# Designing a nanobody against a SWIM-type domain protein

Our target is a SWIM-type domain-containing protein from Haloferacales: MRRKTTLPPDGLTGRARRARVEPMAVRPLRDGRYVVETDGGTYVVDVEARTCTCPDNAIRHARCKHLRRVAIEITTGLVPPPGRRRATCAVCGDETFVPMDASGPQLCHEHEHHAGDLVHDRETGSLLVATRALHTRADETQTEVGRLVSEFESNTEYGDHEPVFEAVYLDSLPADAGLSKLGSLHTYRFPASRLQRVERGFVGTRSLSEYLAHA

Our starting binder is this nanobody: QVQLVESGGGSVQAGGSLRLSCAASGNGGFLLVMGWFRQGPGKEREGVASISVWDDRTYYTDSVKGRFTISQDNAKNTIYLQMNSLKPEDTAMYFCAGVNYGKLRYLSPSYYSYWGRGTQVTVSS

Computed backbone of the complex, before any changes:
């Protein structure tokens, strides 16, 4: 059972201040709601519906201190957001929050790559676009030449335990081809920490993942 | 699915002001943080300002501190960017963005899930 705690007020007033300085214990429920225990009572918060069972919300319809406190604890990483659970990054051991139904290795933001992410290869400096998570370890994942990802000399700085990602080299696009050919490029396999995300890949208002999905 | 719609862009002389608006709409989610990002000619998209919707905490990139102010109207699900003392370097496409899950880098584009189509801001000398 989690002990009630306070947070710094950070120059705020009113409900925003009370959401921080009043002692509260926030506990996630399996269904994406939260129990908030206070000295004055225990309430159920649903951040997605923007509701709380306390009188300030249930009767007066205000954005109460309990709703605010849950949002703060989600933002600062003290509790998982709705639909996520606490986990440990399979690469670096840091705490992270993953989807409740996540299968395979759990990864922190630094080591999780999604289709369409623009990344640097730390070994070559090349720009790539991540295409797929394989959910297998570098010491269990073969490349097309039959060698394990961990067996390449270029991968000696990365852990054998690391989940593997597939990516394509952005500069392999022909000069006259549009991004529509991105999904047909040859894929290569990398340990998670070898890829370093730089920016979300955009072409105008469209993400690069849209081009991979339509390939 | 959340939809973000920007408005308020335009052309202005250096030293002038503009106010951008971004209305959030759609079903099935809440936004924890909203923010403004910009992408200038030949440059990567960068964070400008963001706001934690639930406690009004604000974050700004250094180059806009003292000149730009982010604010919100929760009743309208809308955020604003008041841009004062505009410089030619502020010329960019400005994008509204939002996210509904935690452990954020408030000015990093890679942490945001929902994006608007952008509104152009042009500052002439």
């Amino acid at each position: 059972m989690r002990r009630k705690t306070t947070l710094p007020p950070d120059g705020l007033t009113g409900r925003a201040r009370r959401a921080r300085v009043e002692p509260m214990a926030v506990r996630p429920l399996r269904d994406g709601r939260y129990v908030v225990e206070t000295d004055g009572g225990t309430y159920v918060v649903d951040v997605e519906a923007r509701t709380c069972t306390c009188p300030d919300n249930a009767i007066r319809h205000a954005r109460c201190k309990h709703l605010r406190r849950v949002a703060i604890e989600i933002t600062t990483g003290l509790v998982p957001p709705p639909g996520r659970r606490r986990a440990t990054c399979a690469v670096c051991g840091d705490e992270t929050f993953v989807p409740m139904d996540a299968s395979g290795p759990q990864l922190c933001h630094e080591h999780e790559h999604h289709a369409g992410d623009l990344v640097h290869d730390r070994e070559t400096g090349s720009l790539l676009v991540a295409t797929r998570a394989l959910h297998t370890r570098a010491d269990e994942t073969q490349t097309e030449v039959g060698r394990l990802v961990s067996e390449f000399e270029s991968n000696t700085e990365y852990g054998d335990h690391e989940p593997v990602f597939e990516a394509v080299y952005l500069d392999s696009l022909p000069a006259d081809a549009g991004l529509s050919k991105l999904g047909s490029l040859h894929t290569y396999r990398f340990p998670a920490s070898r890829l370093q995300r730089v920016e979300r890949g955009f072409v105008g208002t469209r993400s690069l993942s849209e081009y991979l999905a339509h390939a | 699915q959340v939809q973000l719609v920007e408005s308020g862009g335009g052309s202005v002389q250096a030293g002038g002001s503009l106010r951008l608006s971004c209305a959030a709409s759609g079903n099935g989610g809440f936004l924890l943080v909203m923010g403004w990002f910009r992408q200038g000619p030949g440059k990567e998209r960068e964070g400008v300002a963001s706001i934690s919707v639930w406690d009004d905490r604000t974050y700004y990139t250094d180059s806009v501190k003292g000149r730009f102010t982010i604010s919100q109207d929760n009743a309208k699900n809308t955020i604003y960017l008041q841009m004062n003392s505009l410089k030619p370097e502020d010329t960019a496409m400005y994008f509204c963005a939002g996210v509904n899950y935690g452990k954020l880098r408030y000015l990093s584009p890679s942490y945001y899930s929902y994006w608007g189509r952008g509104t152009q801001v042009t500052v002439s000398s």

The site includes a helical face of the target running from Leu67 to Thr76, bordered by Val47, Glu48, Arg50 and Arg63, with further contacts around His109 and Glu199. Residues are numbered sequentially along each chain, without an antibody numbering scheme.

Every structure here is computed, and every verdict on binding comes from a predicted rating of the interface, not a measurement. We compare each mutant with the parent, meaning the best design so far.

## CDR1, CDR2 and the helical face

We begin with F30L, V53G and G102L. The binder's Phe30 rests on the target's Val47, Glu48 and Pro82, Val53 makes a backbone hydrogen bond to Arg63, and Gly102 grazes Ile74 and Thr75. The combination is expected to hurt. The mutant has no reliable placement on the target, so we can neither inspect new contacts nor single out a swap.

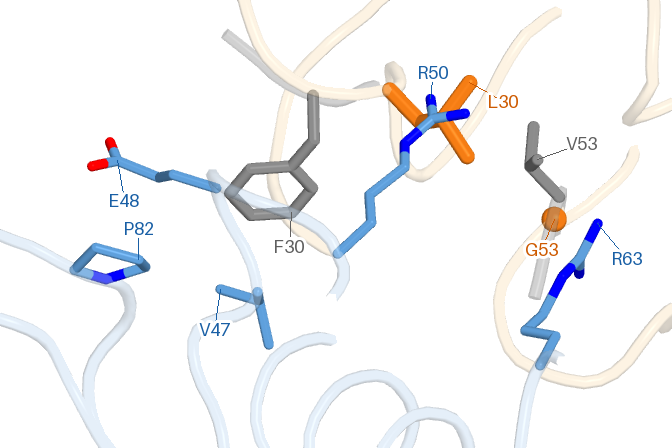
F30L and V53G, overlaid on the parent's pose near target Val47, Glu48 and Arg63, with old side chains gray, new ones orange and target residues blue. Dashes in these pictures mark polar contacts in a single prediction; the text goes by what most predictions agree on, which may be fewer bonds.

Now take S52A, W54F and K103Q. Ser52 has no steady partner. Trp54 lies against the target's Arg50, Arg63, Leu67 and Ala71, with a backbone hydrogen bond to Arg68, and Lys103 touches Gly77. The modelled interaction gets much stronger, and this mutant becomes the parent.

Ala52 still has no partner. Phe54 keeps Arg50 and Ala71, its backbone now bonding to Arg63, while Gln103 adds the target's Phe97. The binder's Arg57 gives up a salt bridge to Asp10 and engages Leu7 and Thr75, and Tyr106 bonds to the Thr75 backbone. The smaller ring may let CDR2 settle better, though this mutant alone cannot divide the credit.

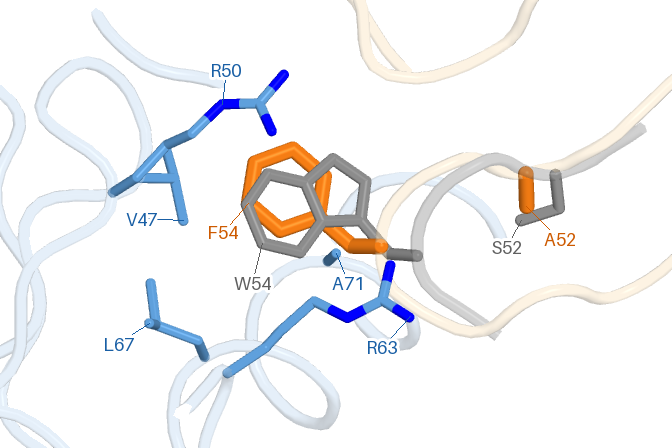
W54F and S52A, with target Arg50, Arg63, Leu67 and Ala71.

What about L32E, at a leucine that covers the target's Ile74 and Thr75? It is predicted to weaken binding sharply, and no dependable pose emerges. A carboxylate is costly to strip of water, and this largely nonpolar patch probably offers little in return.

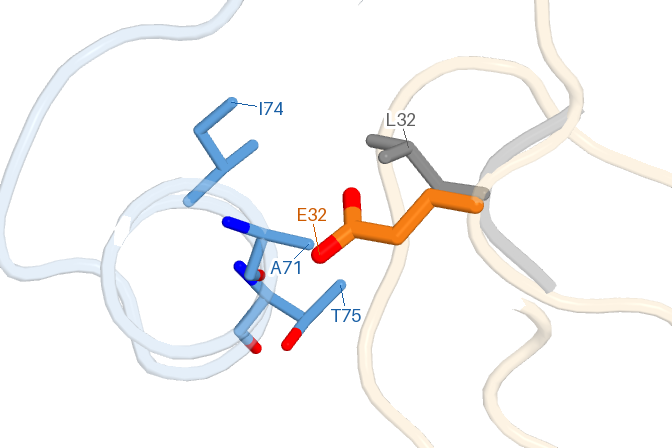
L32E, overlaid on the parent's pose beside target Ala71, Ile74 and Thr75.

L32P changes the same leucine, along with F54W, at the ring touching the target's Arg50 and Ala71, and L104D, at a residue brushing Thr75. The modelled interaction gets weaker. Pro32 holds Thr75 but loses Ile74, and Asp104 finds no lasting partner. Trp54 adds side-chain contact with Arg63 and Leu67, but the binder's Asp56 loses its salt bridge to Arg68, and Gln103 leaves Gly77 and Phe97. Thinner coverage of the helix may contribute.

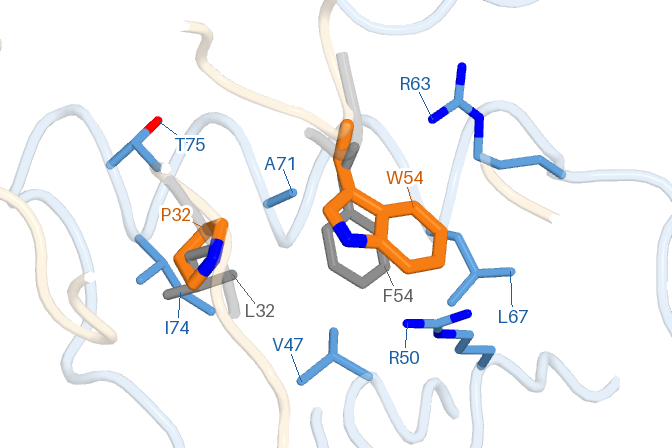
F54W and L32P, with target Arg50, Ala71, Ile74 and Thr75.

F54W appears again with Q103P and Y112F. In the parent, Phe54 meets the target's Arg50 and Ala71, Gln103 meets Gly77 and Phe97, and Tyr112 has no regular contact. This set is expected to hurt badly. Trp54 adds Val47, Pro103 moves to His109, and the Phe112 backbone bonds to Arg200. The binder's Leu32 and Arg57 both let go of Thr75, however, and Arg57 also leaves Leu7. The new peripheral contacts apparently cannot compensate.

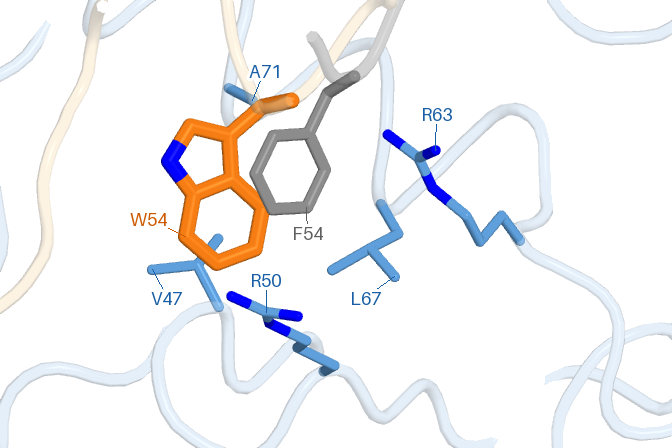
F54W, with target Val47, Arg50, Arg63 and Ala71.

## Around the target's Thr75

Consider R57Y, R105Q and S110T. Arg57 touches the target's Leu7 and hydrogen-bonds to Thr75, Arg105 skims Glu110, and Ser110 makes backbone hydrogen bonds with His109 and Glu199. Together the swaps are predicted to weaken binding greatly. Tyr57 lies against Pro9 instead, Gln105 has no steady contact, and Thr110 only brushes His109 and Val198. Hydrogen bonds disappear from both CDR2 and CDR3, and either loss could matter.

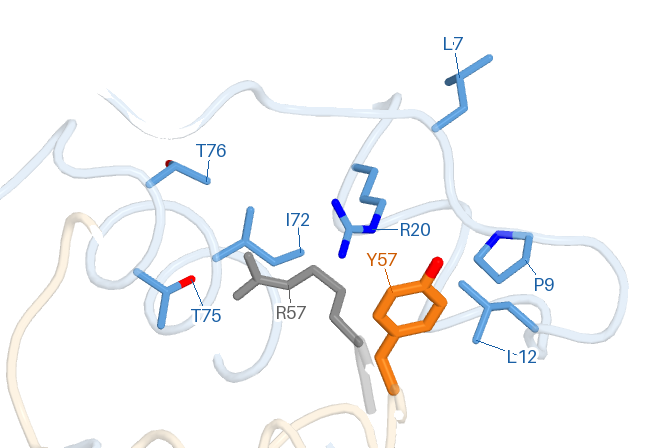
R57Y, with target Leu7, Pro9, Arg20 and Thr75.

Q103Y replaces only the glutamine beside the target's Gly77 and Phe97. The swap is expected to hurt. Tyrosine keeps both neighbours, adds Thr76 and hydrogen-bonds to the backbone of Glu95. The contacts don't explain this result: touching more of the target is no guarantee of a better prediction.

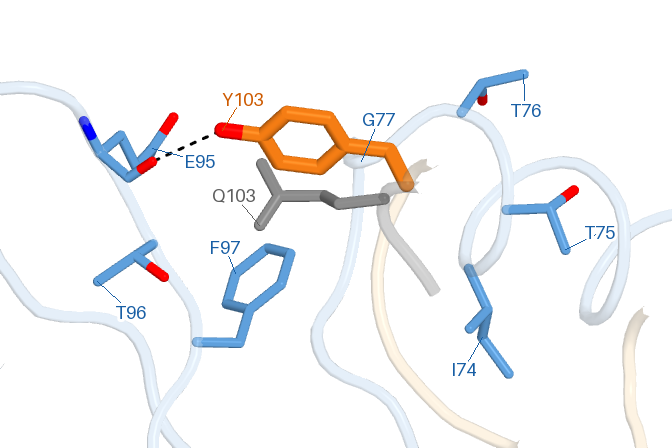
Q103Y, with target Thr76, Gly77, Glu95 and Phe97.

Next come F54L, D55E and Y106H. Phe54 sits against the target's Arg50 and Ala71, Asp55 against Ile72, and Tyr106 bonds to the Thr75 backbone. Here the modelled interaction gets weaker. Leu54 retains the ring's partners and adds Val47, the longer Glu55 forms a salt bridge with Arg20, and His106 loses the bond. The binder's Leu32 also slips off Thr75, and its Glu44 approaches the like-charged Glu199, which may offset the gains.

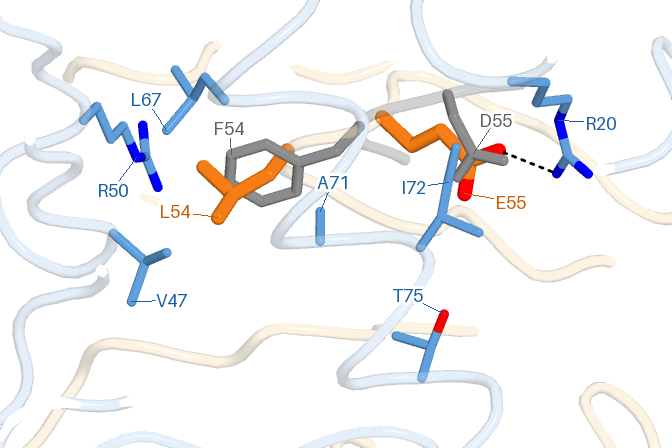
F54L and D55E, with target Arg20, Val47, Arg50, Ala71 and Ile72.

With D55Q, Y101F and Y106F, we remove a charge and two hydroxyls. Asp55 touches the target's Ile72, Tyr101 lies on Pro81 and Arg84, and Tyr106 bonds to the Thr75 backbone. A large weakening of binding is predicted, with no trustworthy pose. Some of these polar groups may help position the loops, but we cannot tell which.

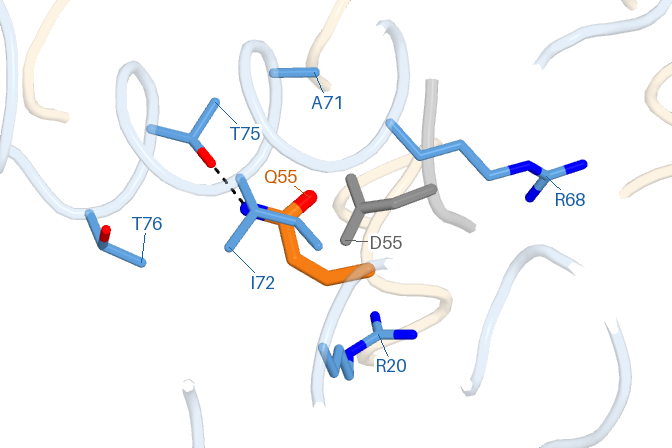
D55Q, with target Arg20, Arg68 and Ile72.

## CDR2 and the target's arginines

F30I, F54Y and Y111F all change aromatic residues. Phe30 covers the target's Val47 and Glu48, Phe54 meets Arg50 and Ala71, and Tyr111 leans on His109 while hydrogen-bonding to Glu110. The modelled interaction gets far weaker. Ile30 keeps its neighbours and adds Arg50, and Tyr54 hydrogen-bonds to that arginine. Phe111 stays on His109 but, lacking a hydroxyl, loses Glu110. That loss, or a polar group intruding at position 54, could be responsible.

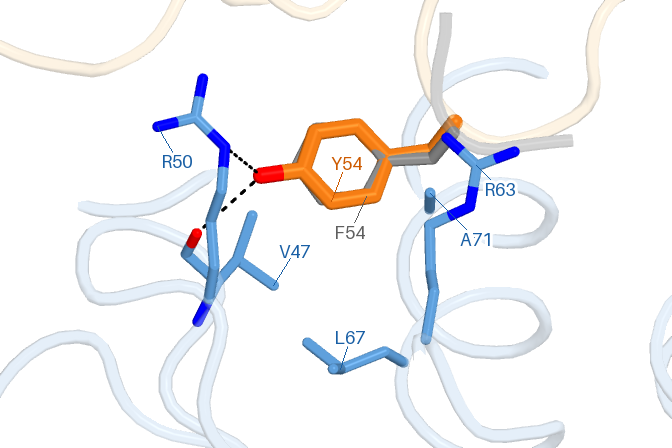
F54Y, with target Arg50, Arg63 and Ala71.

We turn to D56W, R57T and G102T. Asp56 forms salt bridges with the target's Arg63 and Arg68, Arg57 engages Leu7 and Thr75, and Gly102 lightly contacts Ile74, Thr75 and Pro81. These swaps are expected to hurt severely. The binder adopts a different pose, with Trp56 on Arg50, Thr102 on Thr75 and Thr57 unengaged. Replacing both charged residues probably removes interactions that orient CDR2.

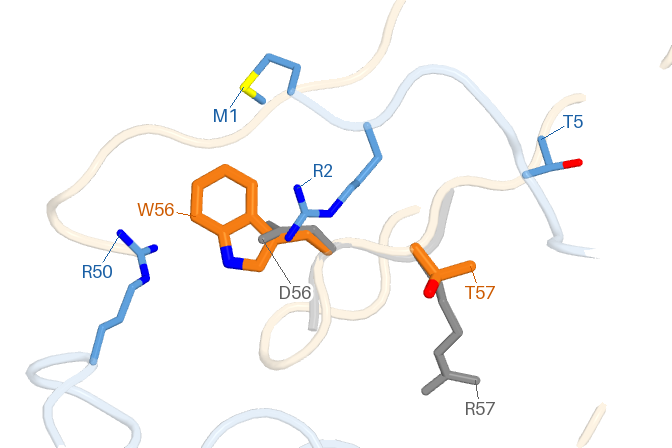
R57T and D56W, with the parent overlaid on the mutant's pose, and target Met1, Arg2, Thr5 and Arg50.

Now we have F54W by itself, changing the ring that touches the target's Arg50 and Ala71 and whose backbone bonds to Arg63. It is predicted to weaken binding substantially. Trp54 keeps Arg50 and Ala71, but its backbone bond switches to Arg68. The binder's Asp55 gains a salt bridge to Arg20, while Asp56 loses both of its own and Arg57 leaves Leu7. The bulkier indole seems to displace the loop, suggesting that W54F contributed to the earlier gain.

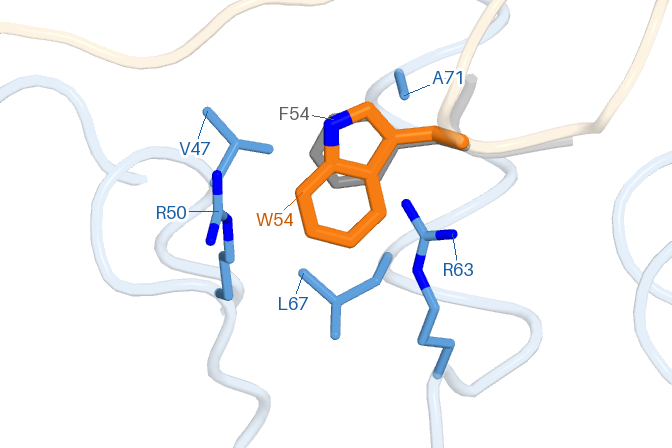
F54W, with target Val47, Arg50, Arg63, Leu67 and Ala71.

## CDR3 and the neighbouring loops

Y106L replaces the tyrosine that hydrogen-bonds to the backbone of the target's Thr75. The modelled interaction gets stronger, and we carry this swap forward. Leu106 itself has no steady contact, but the binder's Val33 now meets Thr75, Phe54 adds side-chain contact with Arg63, and Arg45 reaches Gly201. Asp56 loses its salt bridges and Gln103 leaves Phe97, so those contacts look dispensable. The benefit is probably indirect, through how the loops sit. Since the histidine and phenylalanine swaps here came with others, we cannot say whether leucine is special.

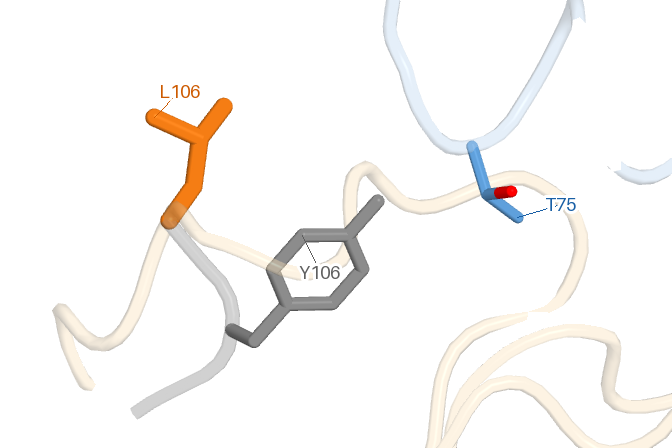
Y106L, beside target Thr75.

On this parent we try F30M, F54Y and Q103R. Phe30 contacts the target's Val47 and Glu48, Phe54 nestles among Val47, Arg50, Arg63 and Ala71, and Gln103 lies on Thr75 and Gly77. The trio is expected to hurt a great deal, and the binder finds no convincing position. Both mutants with Tyr54 fare poorly, but both also replace Phe30, so the effects remain entangled.

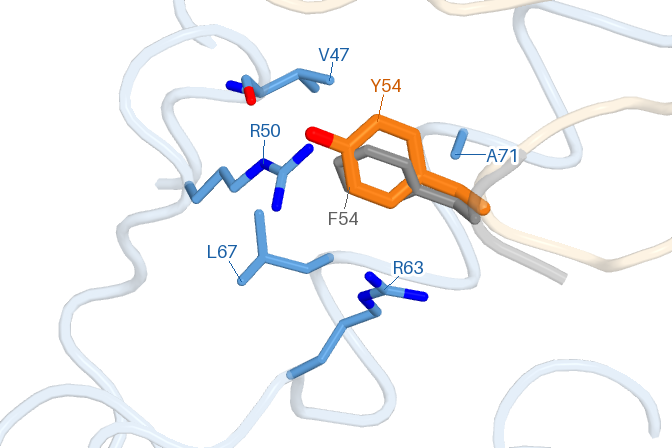
F54Y, overlaid on the parent's pose among target Val47, Arg50, Arg63 and Ala71.

Next are M34R, N100S and S110T. Neither Met34 nor Asn100 contacts the target consistently, while Ser110 hydrogen-bonds to the target's His109. This combination is predicted to strengthen binding, and it becomes the parent. Thr110 preserves the bond, Arg34 and Ser100 stay out of steady contact, and the binder's Arg45 leaves Gly201. The contacts offer no explanation; an effect on loop shape is possible. S110T also appeared in a much poorer mutant, so it earns no individual credit.

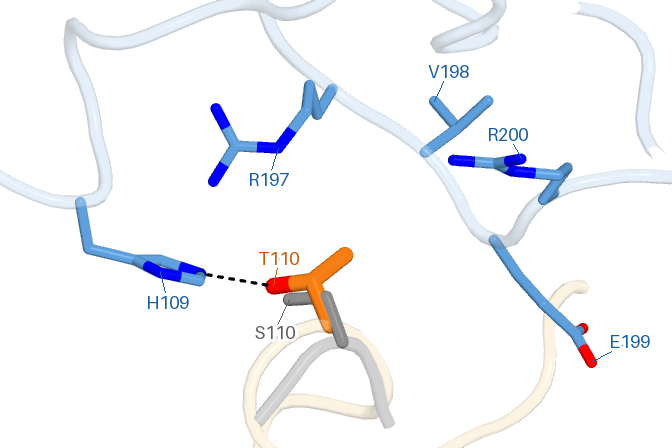
S110T, with target His109, Val198 and Glu199.

Q103E puts a charge on the side chain beside the target's Thr75 and Gly77, with almost no change in shape. The modelled interaction gets considerably weaker. Glu103 keeps both neighbours, but the binder's Leu32 loses Val47 and Tyr101 loses Ile74. A likely reason is that a carboxylate sits poorly against these uncharged residues and unsettles nearby packing.

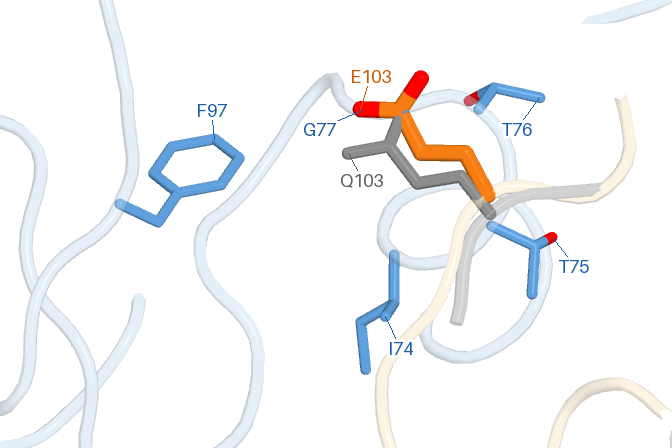
Q103E, with target Thr75, Gly77 and Phe97.

## The nonpolar patch around Val47

Take F30W, F54S and Y111W. Phe30 lies on the target's Val47 and Glu48, Phe54 spans Val47, Arg50, Arg63, Leu67 and Ala71, and Tyr111 rests on His109. Binding is predicted to weaken markedly, and no pose can be trusted. Serine would leave much of the Phe54 site empty, though either tryptophan might also crowd its surroundings.

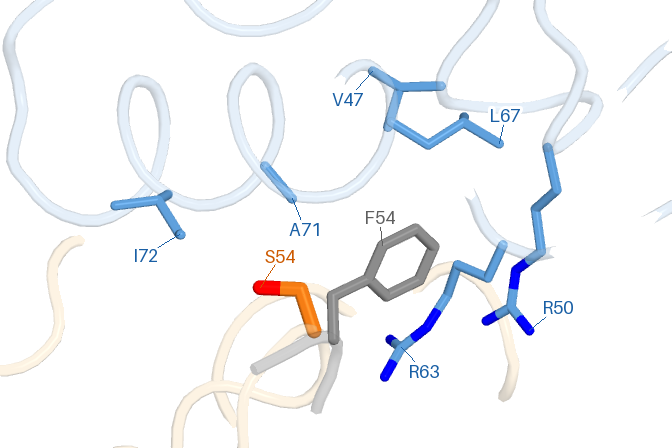
F54S, with target Val47, Arg50, Arg63, Leu67 and Ala71.

In F30L, L32F and L104R, we replace Phe30 at the target's Val47 and Glu48, Leu32 at Val47, Ile74 and Thr75, and Leu104, which bonds backbone to backbone with Thr75. This is expected to hurt heavily. Again the placement is uncertain. Exchanging ring and branched side chains keeps CDR1 nonpolar but may spoil its fit, and the new arginine could also interfere.

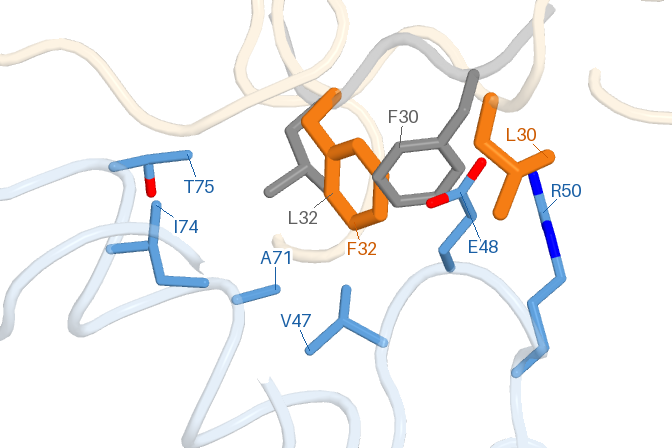
L32F and F30L, overlaid on the parent's pose near target Val47, Glu48, Ile74 and Thr75.

## What this target wants

The best design carries M34R, S52A, W54F, N100S, K103Q, Y106L and S110T. It has a confidently modelled interface and is predicted to bind far more strongly than the start.

Its sequence is: QVQLVESGGGSVQAGGSLRLSCAASGNGGFLLVRGWFRQGPGKEREGVASIAVFDDRTYYTDSVKGRFTISQDNAKNTIYLQMNSLKPEDTAMYFCAGVSYGQLRLLSPTYYSYWGRGTQVTVSS

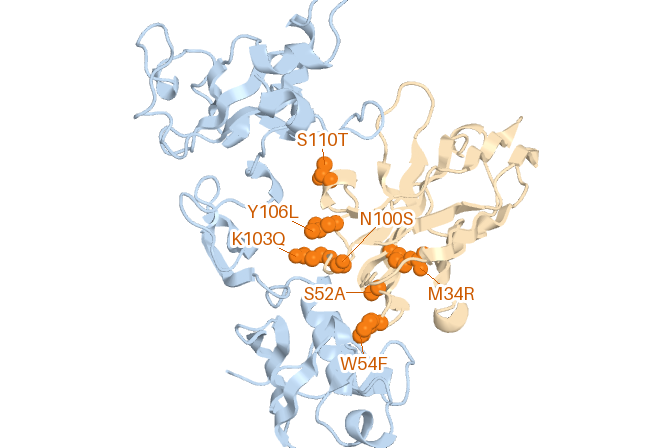
The whole final complex, with the target pale blue, the binder pale orange and side chains that differ from the start as orange spheres.

The predictions favor nonpolar coverage of the target's Val47 and adjoining helix. The binder's Phe54 fits between Val47, Leu67, Ala71 and the flanking Arg50 and Arg63, while Leu32 covers Val47, Ile74 and Thr75. Phe30 lies alongside; every mutant replacing it fared worse, though always with other swaps present.

Around the target's Thr75, they favor hydrogen bonds from the binder's Arg57 and Leu104 backbone, with a neutral, polar glutamine at 103. Tyr101 bonds to the target's Glu48, and Thr110 and Tyr111 hold His109. At binder position 106, leucine is preferred to tyrosine despite making no steady contact.

The clearest things to avoid, each tested alone, are glutamate at binder positions 32 or 103, tryptophan at 54 and tyrosine at 103. On this surface, the predictions appear to reward side chains of suitable size and charge more than additional contacts.